Mutating an antibody Fv against a Pseudodesulfovibrio coil containing protein

The target is a coil containing protein from Pseudodesulfovibrio, possibly just one domain of it: MNENAKIRELEAQVKRLQKDCAEAYQAFGHLSYYFDDDECKDCEKILDNLAAAANGDPRPHDDLHPWPRGKLTYVPDDEE

The starting heavy (HC) and light (LC) chains, each numbered sequentially: VH: EVQLQQSGPVLVKPGASVKISCKASGYTFTDYFMHWVRQSNGKSLEWIGRIFPEVGKASYKHNFKDKASLTVDKSSSTAYMELHSLTSEDSAVYYCARDYLVYWGQGTTLTVSS VL: QAVVTQESALTTSPGETVTLTCRSSTGAISPVVLVNWVQEKPDHLFTGLIAGRTNRFPGVPARFSGSLIGDKAALTITGAQTEDEAIYFCALDDVYDVVFGGGTKLTVL

Co-folded model of the target and the binder:
């Protein structure tokens, strides 16, 4: 594979990954409605990072807090 | 066939609150976001917000966050928008629209008159 | 806060191909933004045509197609018909916000 063919292949791979990030942005945006703000403190930062990746822009947030492990927050049915 | 049937026209005084209904039929109500949109002066469209009926969580355009409250009643497949502290600038035709803005209600005319 | 700009009016003839455009004031439309096209016919009859740039809804005639052209979203009507005379809005939908364009009045002879 010559240098020009490698460049075209890499450009196609980047385009595909950008499309994947754009689709993930939309899917996660929908899924985030299943969580209240306390359950997904980093949802907005994750969305911003996915949008930047899809745009080919620098990553805006390096300070994502990790998901809790070993414990899930119980949310009782107390809505009015 | 998908139908969104809105409540009838409303005439109110400044400072009042109103609640507009949007009854959905012909699809699974909890599967799709419901948007609310207004059209002022018969021309411009403004997005007010949307609600996910499965959960009842809503998001709002920033300038409508204190003006509108979106709710749903899953048992009747009905979405509601309550508008608060009305002024004459809120006079418009208000629409519900199913995600992705495919099916629209017939509109509800709101007149705020002194 | 983005402003979405559309042509205010376009005129075409039956059988011709016409393209309506939709531009964001922030420049190129991000891949994360869903572009929806909505038709308003007389008596406030609103119907969605295209979602997510290219997806036609059931019952929408095949002559309607959505695309990106440069920095703009585009709705193309290939072989316009007299019943296509209407106002067409684009809506840019991201997770946080939906912004409508001002609408394009399409006249078909």
């Amino acid at each position: 594979m010559n240098e020009n063919a490698k460049i075209r292949e890499l450009e196609a791979q980047v385009k595909r990954l950008q499309k994947d990030c754009a689709e993930a942005y939309q899917a996660f945006g929908h899924l985030s409605y299943y969580f209240d703000d306390d359950e997904c403190k980093d949802c907005e930062k994750i969305l911003d990072n996915l949008a930047a990746a899809a745009n080919g822009d620098p990553r805006p947030h390096d300070d994502l807090h990790p998901w809790p492990r070993g414990k899930l927050t119980y949310v009782p049915d107390d809505e009015e | 066939e998908v139908q969104l049937q809105q409540s009838g026209p409303v005439l109110v005084k400044p400072g009042a609150s109103v609640k507009i209904s949007c009854k959905a039929s012909g699809y699974t109500f909890t599967d799709y976001f419901m948007h609310w949109v207004r059209q002022s002066n018969g021309k411009s469209l403004e997005w007010i917000g949307r609600i996910f009926p499965e959960v009842g969580k809503a998001s709002y355009k920033h300038n409508f966050k204190d003006k509108a409250s979106l709710t749903v009643d899953k048992s009747s497949s009905t979405a509601y928008m309550e508008l608060h502290s009305l002024t004459s600038e809120d006079s418009a035709v208000y629409y519900c629209a199913r995600d992705y803005l495919v099916y629209w209600g017939q509109g509800t005319t709101l007149t705020v008159s002194s | 806060q983005a402003v979405v700009t559309q042509e205010s009016a376009l005129t075409t003839s039956p059988g011709e191909t016409v393209t309506l455009t939709c531009r964001s004031s922030t420049g190129a439309i991000s891949p994360v933004v869903l572009v929806n096209w909505v038709q308003e016919k007389p008596d406030h009859l609103f119907t969605g045509l295209i979602a997510g740039r290219t997806n036609r809804f059931p019952g929408v005639p095949a002559r309607f197609s959505g695309s990106l052209i440069g920095d703009k979203a585009a709705l193309t009507i290939t072989g316009a018909q007299t019943e296509d005379e209407a106002i067409y809005f684009c809506a840019l939908d991201d997770v946080y916000d939906v912004v409508f364009g001002g609408g394009t009045k399409l006249t078909v002879l």

All structures and effects here are computed, by comparing predicted interfaces, and none is measured.

Round 1 puts tyrosine in place of HC Ala58, which grazes target Tyr33, and leucine in place of LC Val32, which rests against target Ala22, Tyr25 and Ala51 and hydrogen-bonds to Gln26 through its backbone. The pair is predicted to impair binding. No reliable pose emerges; both side chains grow, so crowding is one possibility.

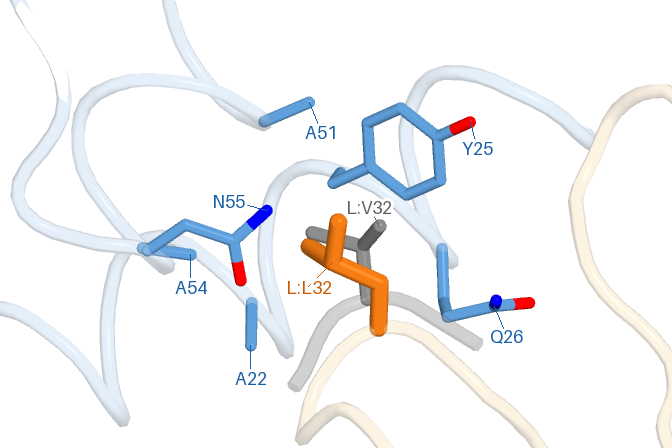
Leucine (orange) in place of LC Val32 (gray), with target residues in blue, including Ala22, Tyr25 and Ala51. The close-ups each come from a single predicted structure, whose polar contacts are dashed; the text counts only contacts that most of the models share.

Round 2 returns to the start, with threonine in place of LC Val32 and tryptophan in place of LC Tyr96, which lies against target Glu44. Predicted binding is impaired, and the pose is uncertain. Threonine's hydroxyl may suit valine's largely nonpolar patch poorly, though tryptophan could equally be responsible.

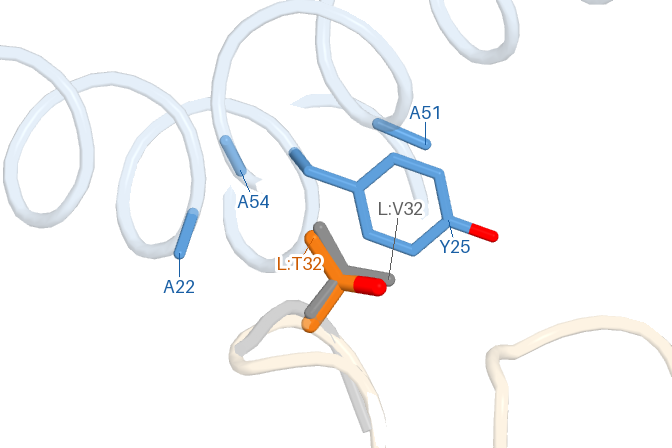
Threonine in place of LC Val32, near target Ala22, Tyr25 and Ala51.

Round 3 tries valine in place of HC Glu54, leucine in place of HC Ser59 and threonine in place of LC Asp93. The originals respectively touch target Tyr34, hydrogen-bond to Tyr33 and brush Gln26. This set is predicted to impair binding. Leucine lacks serine's hydroxyl, but without a dependable pose the cause stays open.

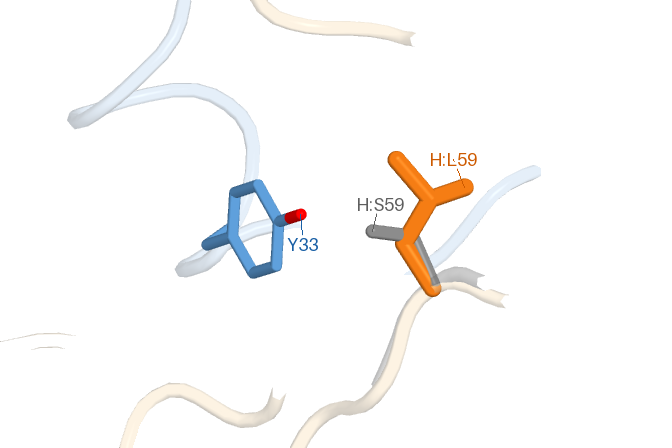
Leucine in place of HC Ser59, beside target Tyr33.

Round 4 combines leucine in place of HC Ser59 with glutamine in place of both HC Phe33, which meets target His30 and Tyr33, and HC Val55, which meets target Tyr34. The prediction is impaired binding, with no settled pose. Polar amides may be poor substitutes for hydrophobic groups against these rings.

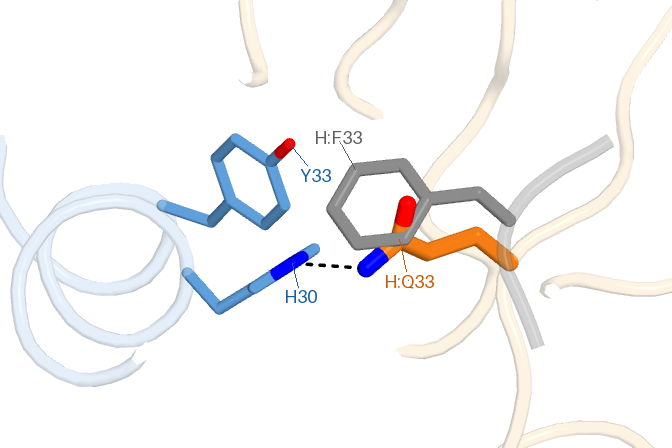
Glutamine in place of HC Phe33, beside target His30 and Tyr33.

Round 5 has serine in place of HC Phe33 and threonine in place of HC Lys57. That lysine lies along target Tyr33, hydrogen-bonds to the Phe35 backbone and forms a salt bridge with Asp37. Binding is predicted to suffer. The pose is unreliable, but the short replacements probably cannot supply the ring's surface or lysine's reach and charge.

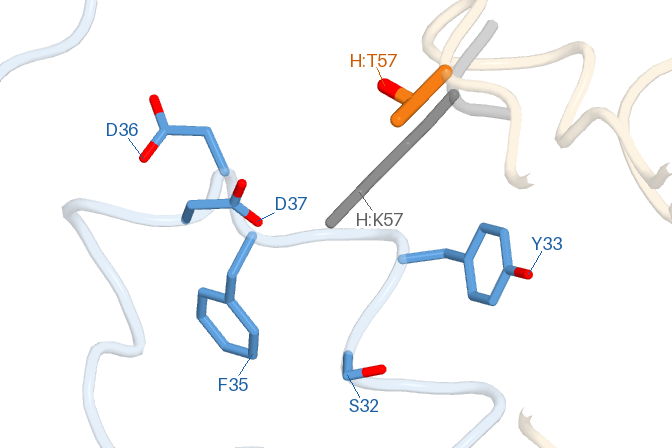
Threonine in place of HC Lys57, overlaid on the earlier pose near target Tyr33, Phe35 and Asp37.

Round 6 pairs serine in place of HC Phe33 with tryptophan in place of LC Val32, changing the partners of target His30 and Tyr33 and of the Ala22 patch. These too are predicted to impair binding, and the Fv cannot be placed with confidence. One site may be underfilled, the other overfilled, or both.

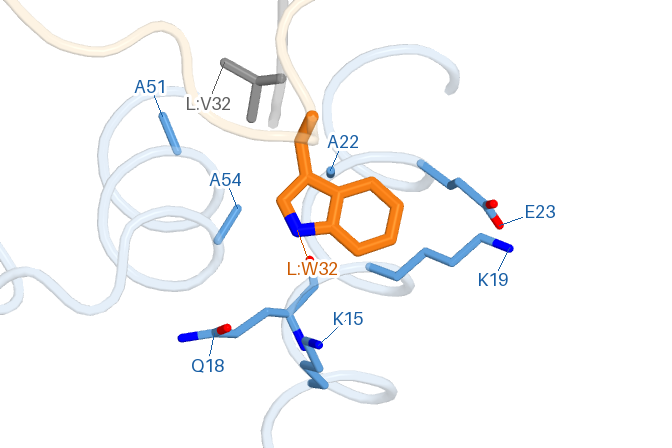
Tryptophan in place of LC Val32, overlaid on the earlier pose near target Lys19, Ala22 and Ala51.

Round 7 puts alanine in place of LC Pro31, which touches target Ala54, and isoleucine in place of LC Val95, which contacts target Tyr25, Gly29 and Leu47. Together they are predicted to improve binding and become the running best. LC Ala31 keeps its contact and adds a backbone hydrogen bond to target Asn55, plausibly because alanine has the amide hydrogen that proline lacks. LC Ile95 trades target Leu47 for Gln26 and His30, perhaps filling the space beside Gly29 better.

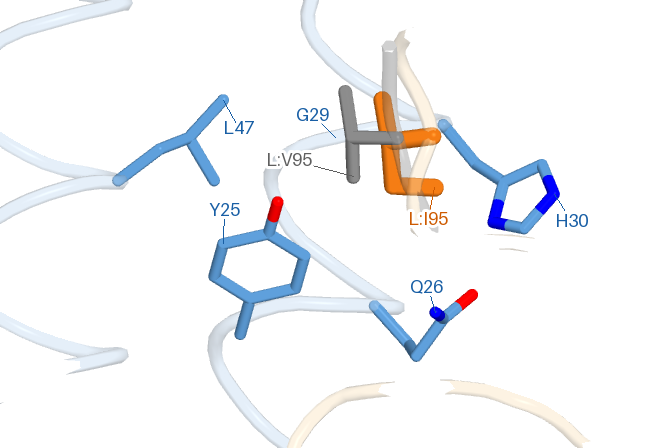
Isoleucine in place of LC Val95, among target Tyr25, Gln26, Gly29, His30 and Leu47.

Round 8 adds valine in place of HC Arg50, lysine in place of HC Glu54 and glutamate in place of HC Asp99. The originals respectively hydrogen-bond to target Tyr33, touch Tyr34 and skim His30. Predicted binding improves, and all three carry forward. HC Val50 only grazes target Tyr33, HC Lys54 stays against Tyr34, and the longer HC Glu99 hydrogen-bonds to His30. LC Ile95 gains a backbone hydrogen bond to target Tyr33, while LC Tyr96 leaves Glu44 to bond with Ser32 and the Gly29 backbone. Removing the bulky arginine may let the interface resettle, but no mutation is tested alone.

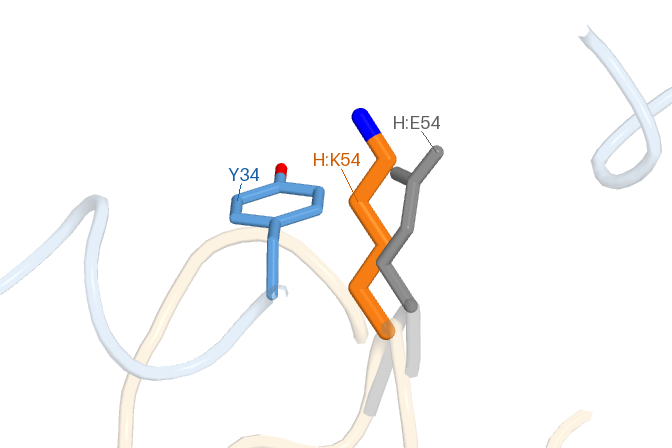
Lysine in place of HC Glu54, beside target Tyr34.

Round 9 tries valine in place of LC Leu34, which touches target Gln26, and arginine in place of LC Tyr96, which has those new hydrogen bonds and contacts target Tyr33 and Leu47. The pair is predicted to improve binding and joins the running best. LC Arg96 forms salt bridges with target Glu44 and Asp48, hydrogen-bonds to Tyr25 and the Glu44 backbone, and lies against Tyr25 and Leu47. HC Val50 now rests on target Tyr33, and LC Asp94 on Tyr25. Charge pairing with the acidic patch may outweigh LC Val34's fainter contact and the loss of HC Glu99's hydrogen bond.

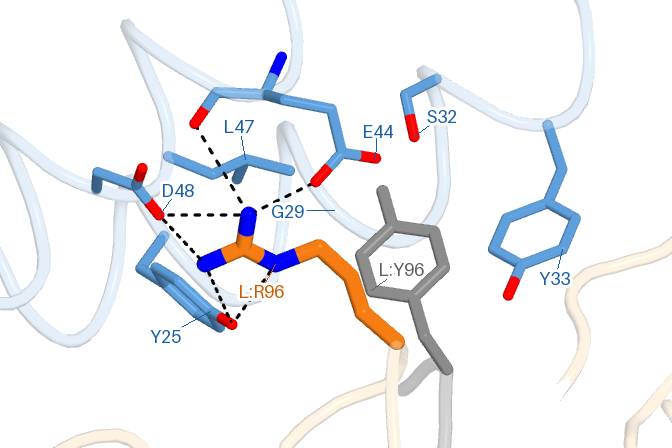
Arginine in place of LC Tyr96, near target Tyr25, Glu44, Leu47 and Asp48.

Round 10 puts proline in place of HC Phe33, tyrosine in place of LC Ser30 and methionine in place of LC Asp94. The phenylalanine meets target His30 and Tyr33, the serine hydrogen-bonds to Asn55, and the aspartate holds Tyr25 by contact and a backbone hydrogen bond. The combination is predicted to impair binding severely. With several sites disturbed and no trustworthy pose, the cause is unresolved.

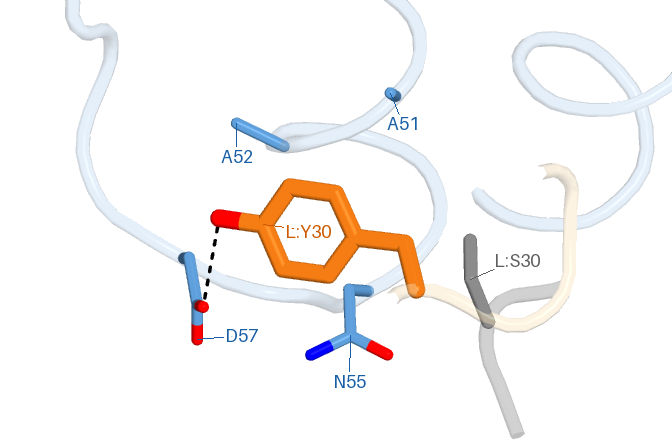
Tyrosine in place of LC Ser30, near target Ala51 and Asn55.

Round 11 uses leucine in place of both LC Val32, on the target's Ala22 patch, and LC Ile95, which spans target Tyr25, Gln26, Gly29 and His30. Predicted binding is greatly impaired. LC Leu32 keeps valine's contacts, yet LC Ala31 loses target Ala54 and Asn55, and LC Leu95 and Asp94 no longer lie against Tyr25. Branching farther from the backbone may nudge neighbors out of position.

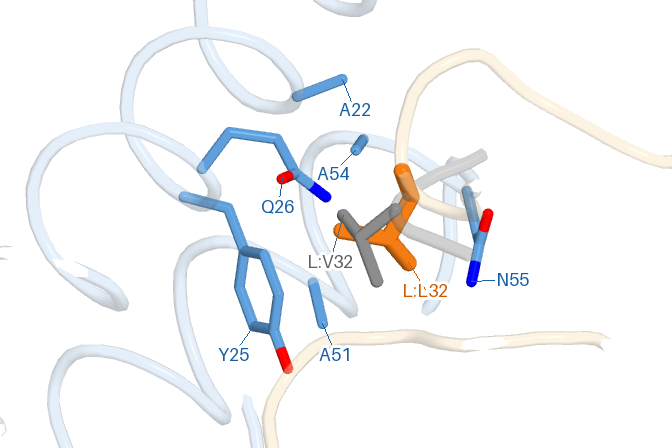
Leucine in place of LC Val32, near target Ala22, Tyr25, Ala51, Ala54 and Asn55.

Round 12 brings tryptophan in place of HC Phe33, against target His30 and Tyr33, and threonine in place of LC Ser30, the hydrogen-bond partner of target Asn55. A large impairment of binding is predicted. Tryptophan keeps the ring contacts and threonine still touches target Asn55, but LC Thr30 and Ala31 both lack their hydrogen bonds to it. That loss may matter, as may tryptophan's bulk.

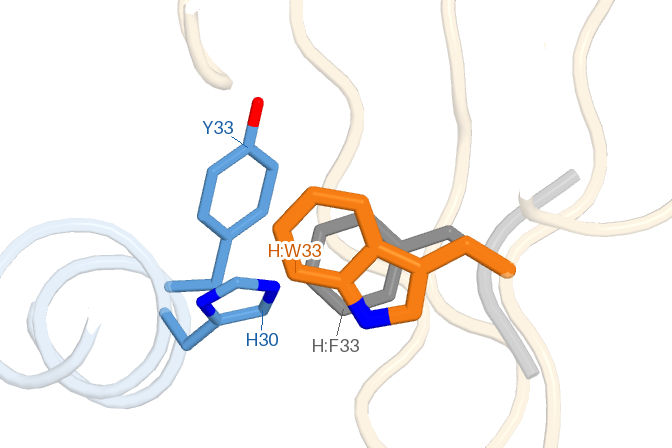
Tryptophan in place of HC Phe33, beside target His30 and Tyr33.

Round 13 tries aspartate in place of LC Ser30, bonded to target Asn55, and phenylalanine in place of LC Ile95, beside target Gly29. This is predicted to impair binding sharply. Aspartate keeps the hydrogen bond. Phenylalanine lies against target Gly29, His30 and Tyr33 but loses Tyr25, Gln26 and the backbone bond to Tyr33, while HC Val50 and LC Asp94 lose their packing. The ring may shift the fit.

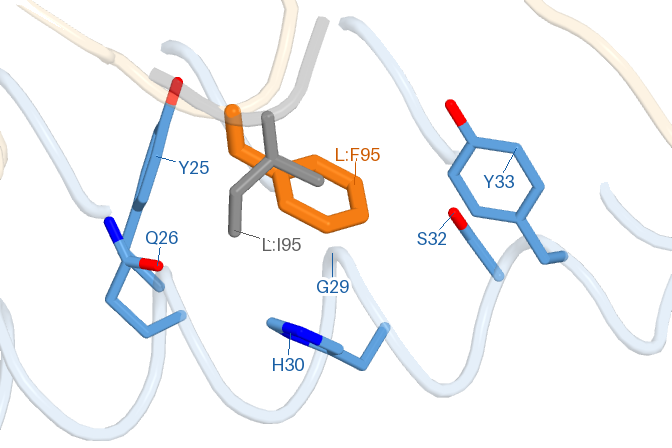
Phenylalanine in place of LC Ile95, among target Tyr25, Gln26, Gly29, His30 and Tyr33.

Round 14 places phenylalanine in place of LC Ala31, by target Ala54 and Asn55, and leucine in place of LC Arg96, the partner of target Glu44 and Asp48. Binding is predicted to be much impaired. Phenylalanine preserves alanine's contacts, whereas leucine only touches target Tyr33 and Leu47. Losing arginine's salt bridges and hydrogen bonds is the likeliest explanation.

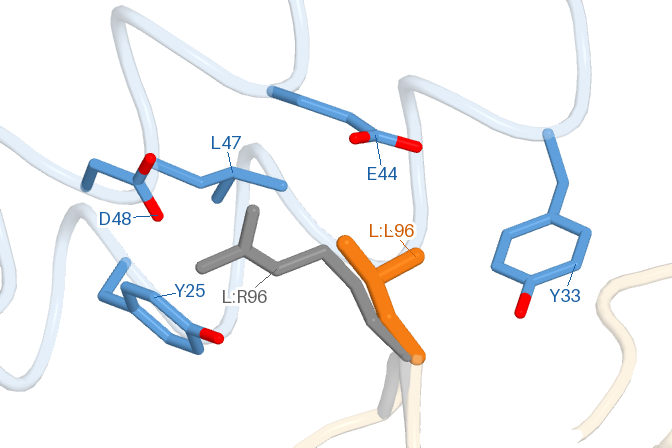
Leucine in place of LC Arg96, near target Tyr33, Glu44, Leu47 and Asp48.

Round 15 has valine in place of HC Tyr100, which brushes target His30, tyrosine in place of LC Asp94, which holds target Tyr25, and phenylalanine in place of LC Ile95, beside target Gly29. These are predicted to impair binding heavily. LC Phe95 keeps isoleucine's contacts and adds packing against target Tyr33 and Leu47. However, HC Val100 has no steady partner, LC Tyr94 makes only glancing contacts, HC Ser59 leaves target Tyr33, and LC Arg96 loses its hydrogen bonds to Tyr25 and the Glu44 backbone. The added bulk may disturb neighboring interactions.

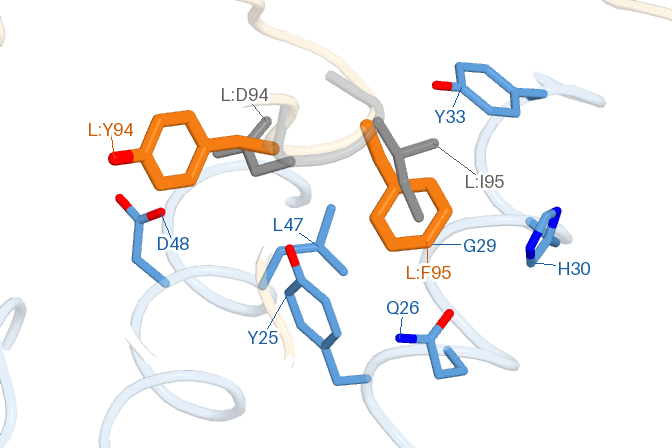
Tyrosine in place of LC Asp94 and phenylalanine in place of LC Ile95, with the old binder overlaid on the new pose near target Tyr25, Gly29, Tyr33 and Leu47.

The overall best comes from round 9 and includes the mutations of rounds 7 and 8. It is predicted to bind far better than the start, with a moderately confident interface: VH: EVQLQQSGPVLVKPGASVKISCKASGYTFTDYFMHWVRQSNGKSLEWIGVIFPKVGKASYKHNFKDKASLTVDKSSSTAYMELHSLTSEDSAVYYCAREYLVYWGQGTTLTVSS VL: QAVVTQESALTTSPGETVTLTCRSSTGAISAVVVVNWVQEKPDHLFTGLIAGRTNRFPGVPARFSGSLIGDKAALTITGAQTEDEAIYFCALDDIRDVVFGGGTKLTVL

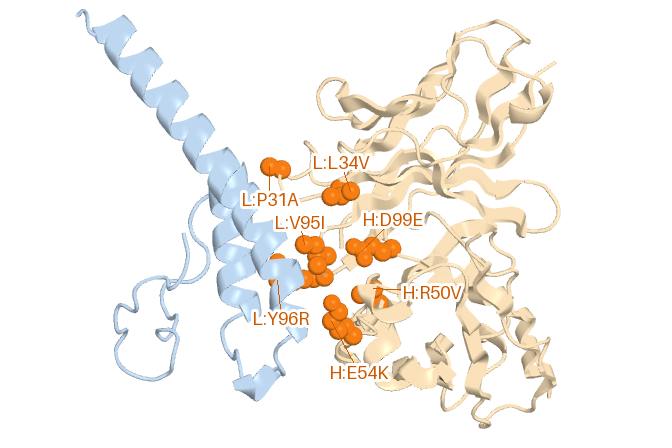
The final complex, with the target pale blue, the binder pale orange and side chains that differ from the start as orange spheres.

Since mutations always came in groups, individual preferences are inferences. The predictions favor covering target His30, Tyr33 and Tyr34 with hydrophobic HC Phe33, Val50, Phe52 and Val55, helped by HC Lys54 and Ser59. They favor long, positive side chains at the target's acids: HC Lys57 for Asp37, and LC Arg96 for Glu44 and Asp48. Along the target's Ala22 to His30 stretch they favor beta-branched, nonpolar LC Val32 and Ile95, with LC Asp94 against Tyr25. At target Asn55, they favor small LC Ser30 and a free backbone amide at LC position 31.

The modelled results argue against replacing HC Phe33, LC Ser30 or LC Val32, putting leucine or phenylalanine at LC position 95, or removing either salt-bridging charge. Even a similar side chain that keeps its own contacts may cost its neighbors theirs.